User: The target is large ribosomal subunit protein bL21, from the Terrabacteria group, and the binder is an antibody Fv. How does the starting design sit?

Target: MFAIIETGGKQILVKEGQTIFIEKIEGQEGSTVKFDKVLLVGEKIGKPYLEKAYVEGVIQKQGKSKKIIVYRHNAKSTHKRKLGHRQPYTRVEVKKIVG

Starting design: VH: DVQLQESGPSLVKPSQTLSLTCSVTGDPLGIIFWSWIRKFPGNRLEYMGYVNFNGDASYNPSLKSRISITRDTSKNQYYLDLNSVTTEDTATYYCANLIRGYWGQGTLVTVSA VL: DIVLTQSPATLSVTPGNSVSLSCRASQSFNLIFHWYQQKSHESPRLLIKFDSRRSSGIPSRFSGSGSGTDFTLSINSVETEDFGMYFCQQLDLPENTFGGGTKLEIK

Advisor: All structures and binding outcomes here are computed, not measured. Numbering is sequential along each chain; HC and LC mark the binder's heavy and light chains, and untagged residues are the target's.

HC Pro28, Ile31, Ile32 and Phe53 cover a patch formed by target Leu39, Ile45, Lys47 and Pro48. HC Phe33 meets Gln11, while LC Ile32, Phe50 and Leu93 lie against Leu13, Phe2 and Ile4 respectively. Salt bridges join HC Asp27 to Lys47, and LC Lys49 and Arg53 to Glu43.

User: What does a trial with methionine in place of both LC Leu31 and LC Phe50 do?

Advisor: The pair is predicted to be tolerated, leaving the running best unchanged. LC Met50 covers Phe2 as the ring did, suggesting that a flexible hydrophobic chain can serve there. LC Met31 gives up only fleeting contacts.

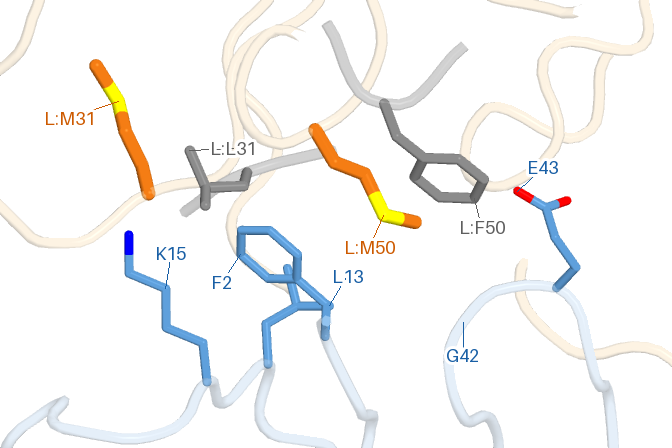
Methionines at LC 31 and 50 near target Phe2 and Leu13, with old side chains gray, new ones orange and target residues blue. Here and below, any dashes link polar atoms that lie close in one sampled model; the discussion ignores those that don't recur across predictions.

User: And valine in place of HC Phe33?

Advisor: Predicted affinity falls, so phenylalanine stays. Its ring rested against Gln11, and valine may be too short to substitute, but the variant has no reliable pose to confirm that.

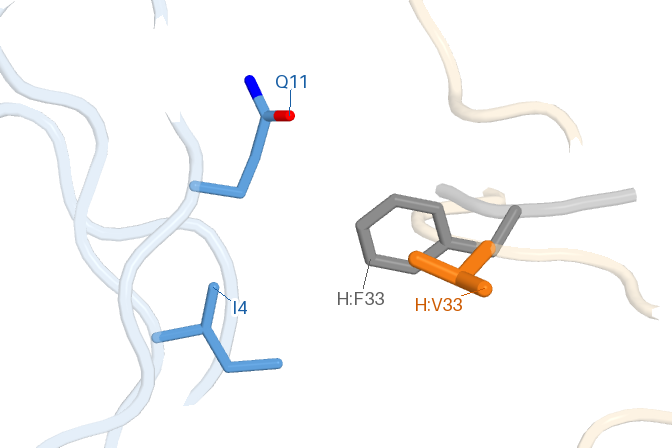
Valine in place of HC Phe33, with target Ile4 and Gln11.

User: What about leucine in place of HC Ile32, with tyrosine in place of HC Phe53?

Advisor: Predicted affinity rises sharply, making this the running best. HC Leu32 keeps Leu39 and Ile45 and also reaches Pro48. HC Tyr53 retains the ring's contacts with Leu39 and Pro48 and adds hydrogen bonds to Glu6 and Gln11. A hydroxyl on a ring plausibly suits this border between nonpolar and polar surface, though either mutation could drive the gain.

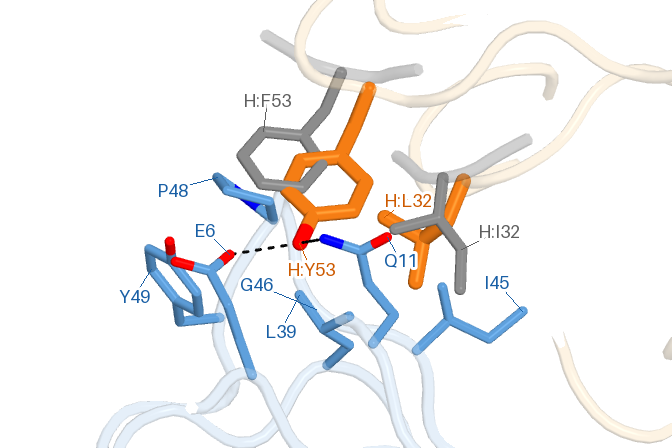
HC Leu32 and Tyr53 among target Glu6, Gln11, Leu39, Ile45 and Pro48.

User: Tyrosine in place of LC Leu31, and valine in place of LC Leu93?

Advisor: These are predicted to be damaging and are dropped. The shorter LC Val93 keeps Gln11 but loses Ile4, while LC Tyr31 merely grazes Leu13. Lost hydrophobic contact may be the cost, although neither change is isolated.

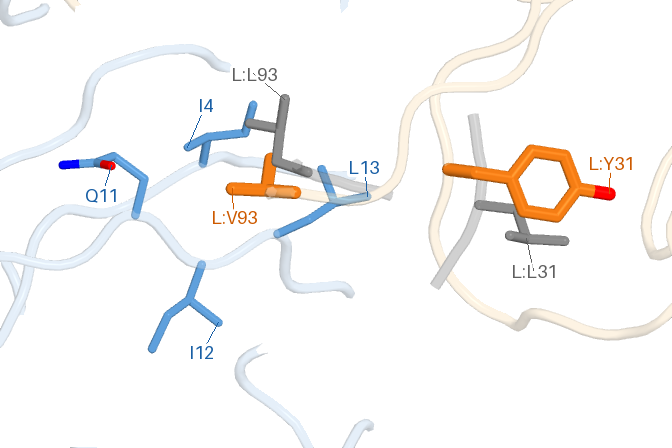
LC Tyr31 and Val93, with target Ile4, Gln11 and Leu13.

User: How does serine in place of HC Tyr53 fare, with alanine in place of LC Asn30?

Advisor: Predicted affinity falls steeply, and the running best stands. HC Ser53 loses both hydrogen-bond partners and all the ring's packing, suggesting that a hydroxyl needs the ring's reach. LC Ala30 picks up Lys15, evidently without compensating.

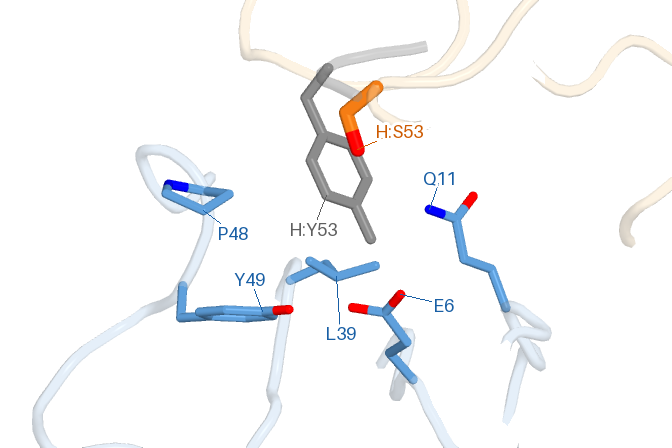
Serine in place of HC Tyr53, with target Glu6, Gln11, Leu39 and Pro48.

User: Histidine in place of HC Leu32?

Advisor: This mutation is predicted to be damaging, so leucine remains. Histidine holds Ile45 but releases Leu39 and Pro48; its polar ring probably fits this greasy patch less well.

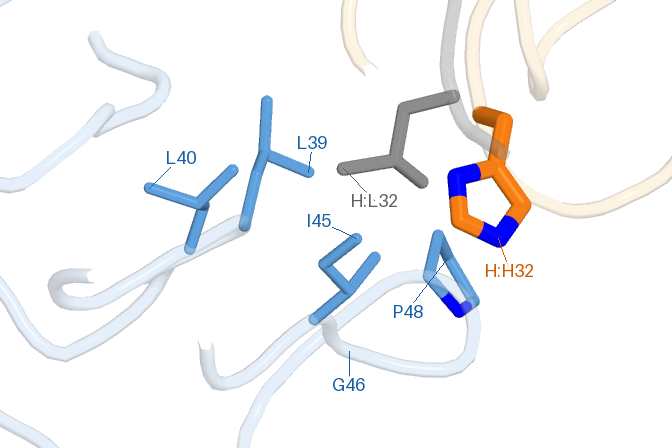
Histidine in place of HC Leu32, with target Leu39, Ile45 and Pro48.

User: Arginine in place of HC Ile31, plus lysine in place of HC Asn54?

Advisor: The combination is predicted to be advantageous and becomes the running best. HC Lys54 turns a glancing contact with Glu6 into a salt bridge. HC Arg31 lies along Ile45 and Lys47, where isoleucine had lost its hold, despite the like charge of Lys47. The pose shifts too: HC Leu32 trades Leu39 and Pro48 for Leu40, HC Phe33 gains Leu39, and HC Tyr53 gains Tyr49. Credit cannot be divided between the mutations.

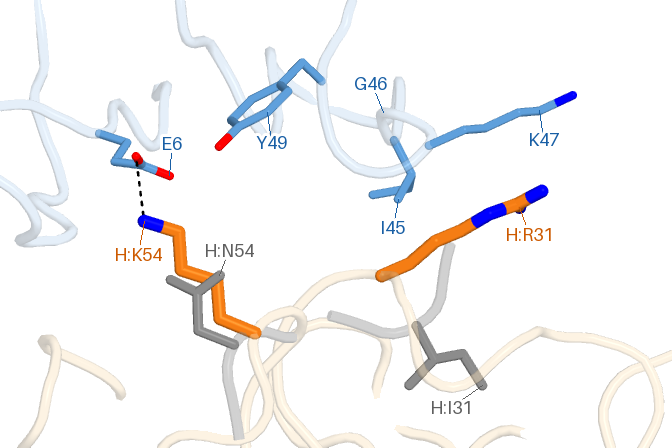
HC Arg31 and Lys54 with target Glu6, Ile45 and Lys47, the old binder overlaid on the new pose.

User: Arginine in place of HC Asn52, and glutamate in place of HC Asp56?

Advisor: Modelled affinity drops heavily, and both are discarded. HC Asn52 only brushed Gln11, and HC Asp56 had no lasting partner. With no dependable pose for the variant, contacts cannot explain the loss.

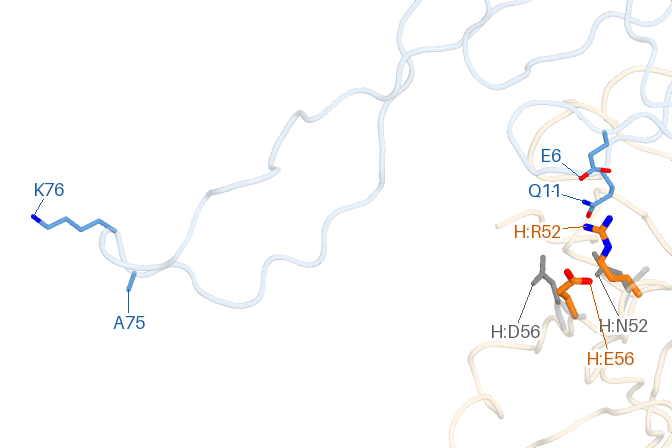
HC Arg52 and Glu56, with target Glu6 and Gln11.

User: Aspartate in place of HC Arg31, with proline in place of LC Leu93?

Advisor: This trial is predicted to be severely damaging, so neither is kept. Aspartate might seem a natural partner for Lys47, yet HC Asp31 forms no salt bridge and loses the packing against Ile45 and Lys47. LC Pro93 keeps Ile4 but loses Gln11. Reduced reach at either position could be responsible.

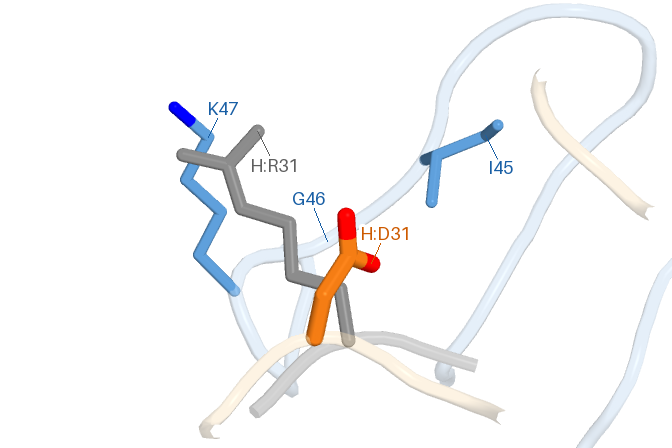
Aspartate in place of HC Arg31, with target Ile45, Gly46 and Lys47.

User: Isoleucine in place of LC Asn30?

Advisor: Predicted affinity rises, giving a new running best. Asparagine only skimmed Gln18, and isoleucine has no persistent target contact. However, neighboring LC Leu31 now settles against Leu13 and Lys15, and LC Arg53 adds packing with Glu43. The benefit may be indirect, through how the loop sits.

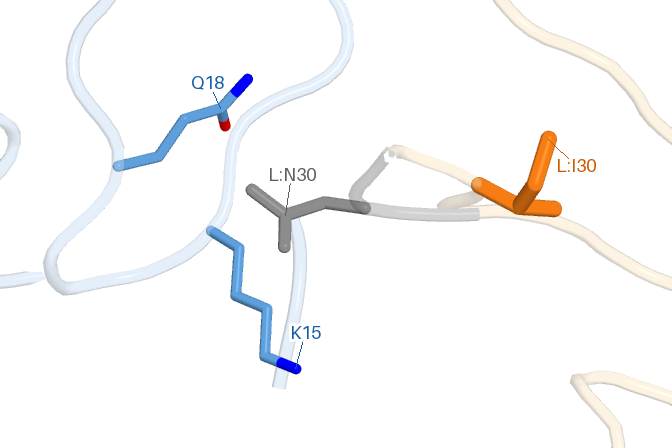
Isoleucine in place of LC Asn30, with target Lys15 and Gln18.

User: Histidine in place of HC Ser58, and valine in place of LC Phe29?

Advisor: Both together are predicted to be tolerated, but are not carried forward. Neither position engages the target consistently before or after, which probably explains the indifference.

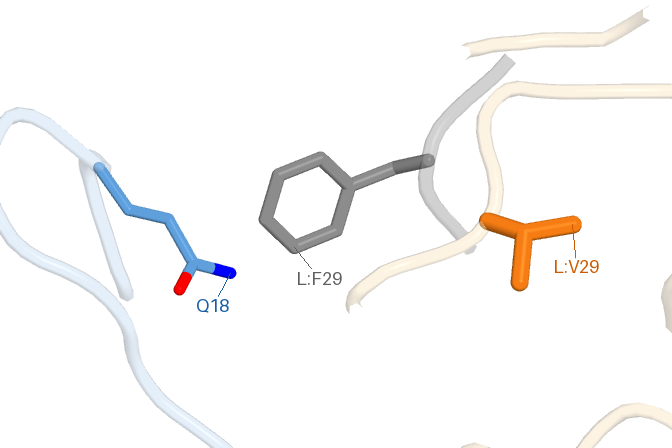
Valine in place of LC Phe29, with target Gln18.

User: Leucine in place of LC Ile32, with lysine in place of LC Arg53?

Advisor: Predicted affinity holds about level, and the running best stays. Each swap preserves the chemistry: LC Leu32 still covers Phe2 and Leu13, and LC Lys53 keeps the salt bridge to Glu43.

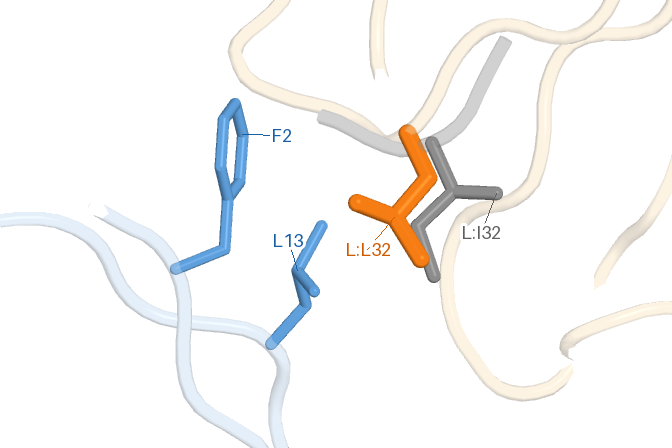
Leucine in place of LC Ile32, with target Phe2 and Leu13.

User: Aspartate in place of HC Tyr53?

Advisor: Computed affinity plunges, so tyrosine is retained. Aspartate still hydrogen-bonds to Gln11, but loses Glu6 and the packing against Leu39, Pro48 and Tyr49, and the pose moves. As with serine, the missing ring is a likely cause, perhaps compounded by negative charge near Glu6.

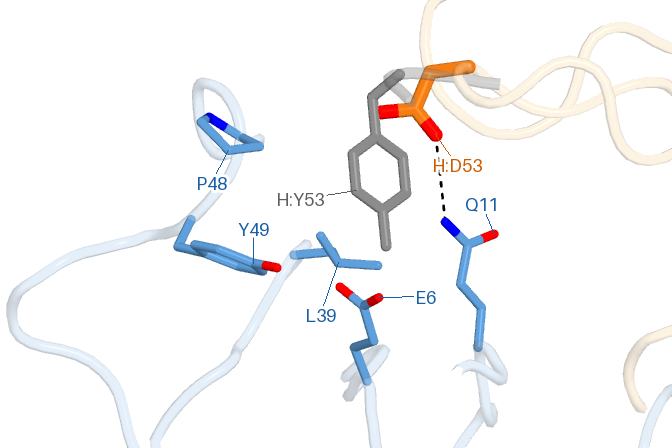
Aspartate in place of HC Tyr53, with target Glu6, Gln11, Leu39, Pro48 and Tyr49.

User: Arginine in place of HC Asn52, now with asparagine in place of LC Arg53?

Advisor: The pair is predicted to be highly damaging and is set aside. In the running best, HC Asn52 hydrogen-bonds to Gln11; arginine only grazes Gly9 and Gln11, and the pose shifts. LC Asn53 also forfeits the Glu43 salt bridge. Both trials with HC Arg52 fare badly, hinting that it is too bulky, though it never appears alone.

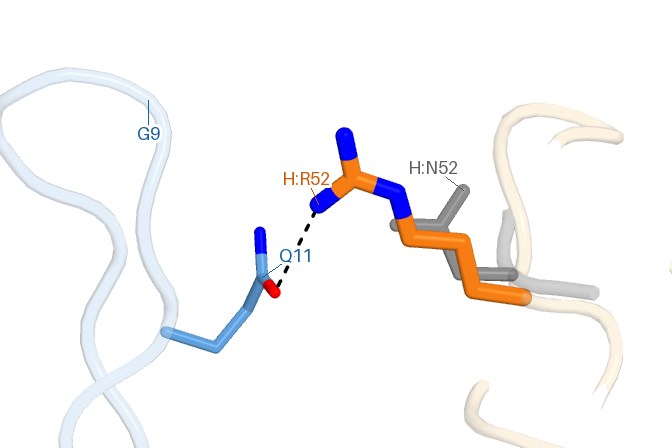
Arginine in place of HC Asn52, with target Gly9 and Gln11.

User: And leucine in place of LC Ile32 by itself?

Advisor: It is predicted to be tolerated, without displacing the running best. Contacts with Phe2 and Leu13 persist, so either branched hydrophobe seems adequate.

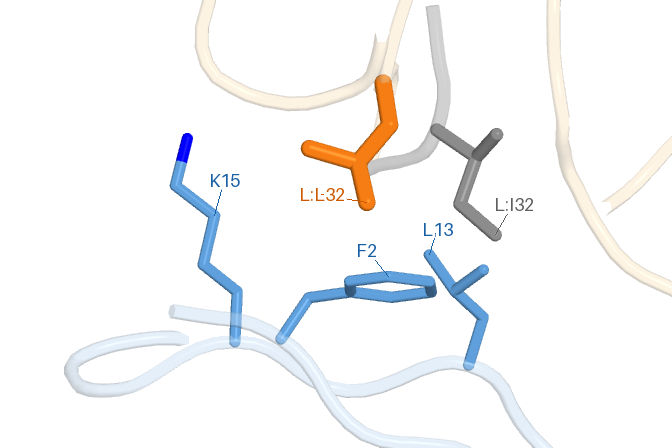
Leucine in place of LC Ile32 with target Phe2 and Leu13, the old binder overlaid on the new pose.

User: Which design is best overall?

Advisor: The one carrying HC Arg31, Leu32, Tyr53 and Lys54 with LC Ile30. Its predicted affinity is far above the start's, and its interface is modelled with confidence.

Final design: VH: DVQLQESGPSLVKPSQTLSLTCSVTGDPLGRLFWSWIRKFPGNRLEYMGYVNYKGDASYNPSLKSRISITRDTSKNQYYLDLNSVTTEDTATYYCANLIRGYWGQGTLVTVSA VL: DIVLTQSPATLSVTPGNSVSLSCRASQSFILIFHWYQQKSHESPRLLIKFDSRRSSGIPSRFSGSGSGTDFTLSINSVETEDFGMYFCQQLDLPENTFGGGTKLEIK

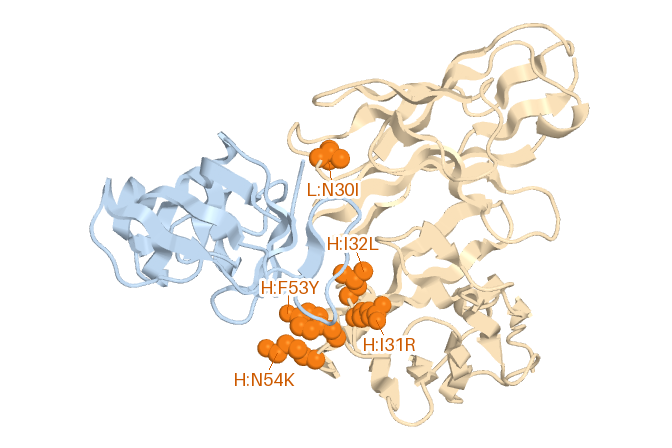
The whole final complex, with the target pale blue, the binder pale orange and side chains that differ from the start as orange spheres.

User: What does this target want from a binder?

Advisor: The predictions favor tyrosine at HC 53, packing against Leu39, Pro48 and Tyr49 while hydrogen-bonding to Glu6 and Gln11. Around it they favor phenylalanine at HC 33, leucine at HC 32 and asparagine at HC 52, plus arginine at HC 31 and lysine at HC 54 as a pair.

On the light chain, they favor hydrophobic side chains at LC 31, 32, 50 and 93 over target Phe2, Ile4 and Leu13, isoleucine at LC 30, and positive charges at LC 49 and 53 facing Glu43.

They argue against small residues at HC 33 or 53 and histidine at HC 32. Less certainly, since these come only in pairs, they disfavor arginine at HC 52, aspartate at HC 31, shortening LC Leu93 and removing the charge at LC 53.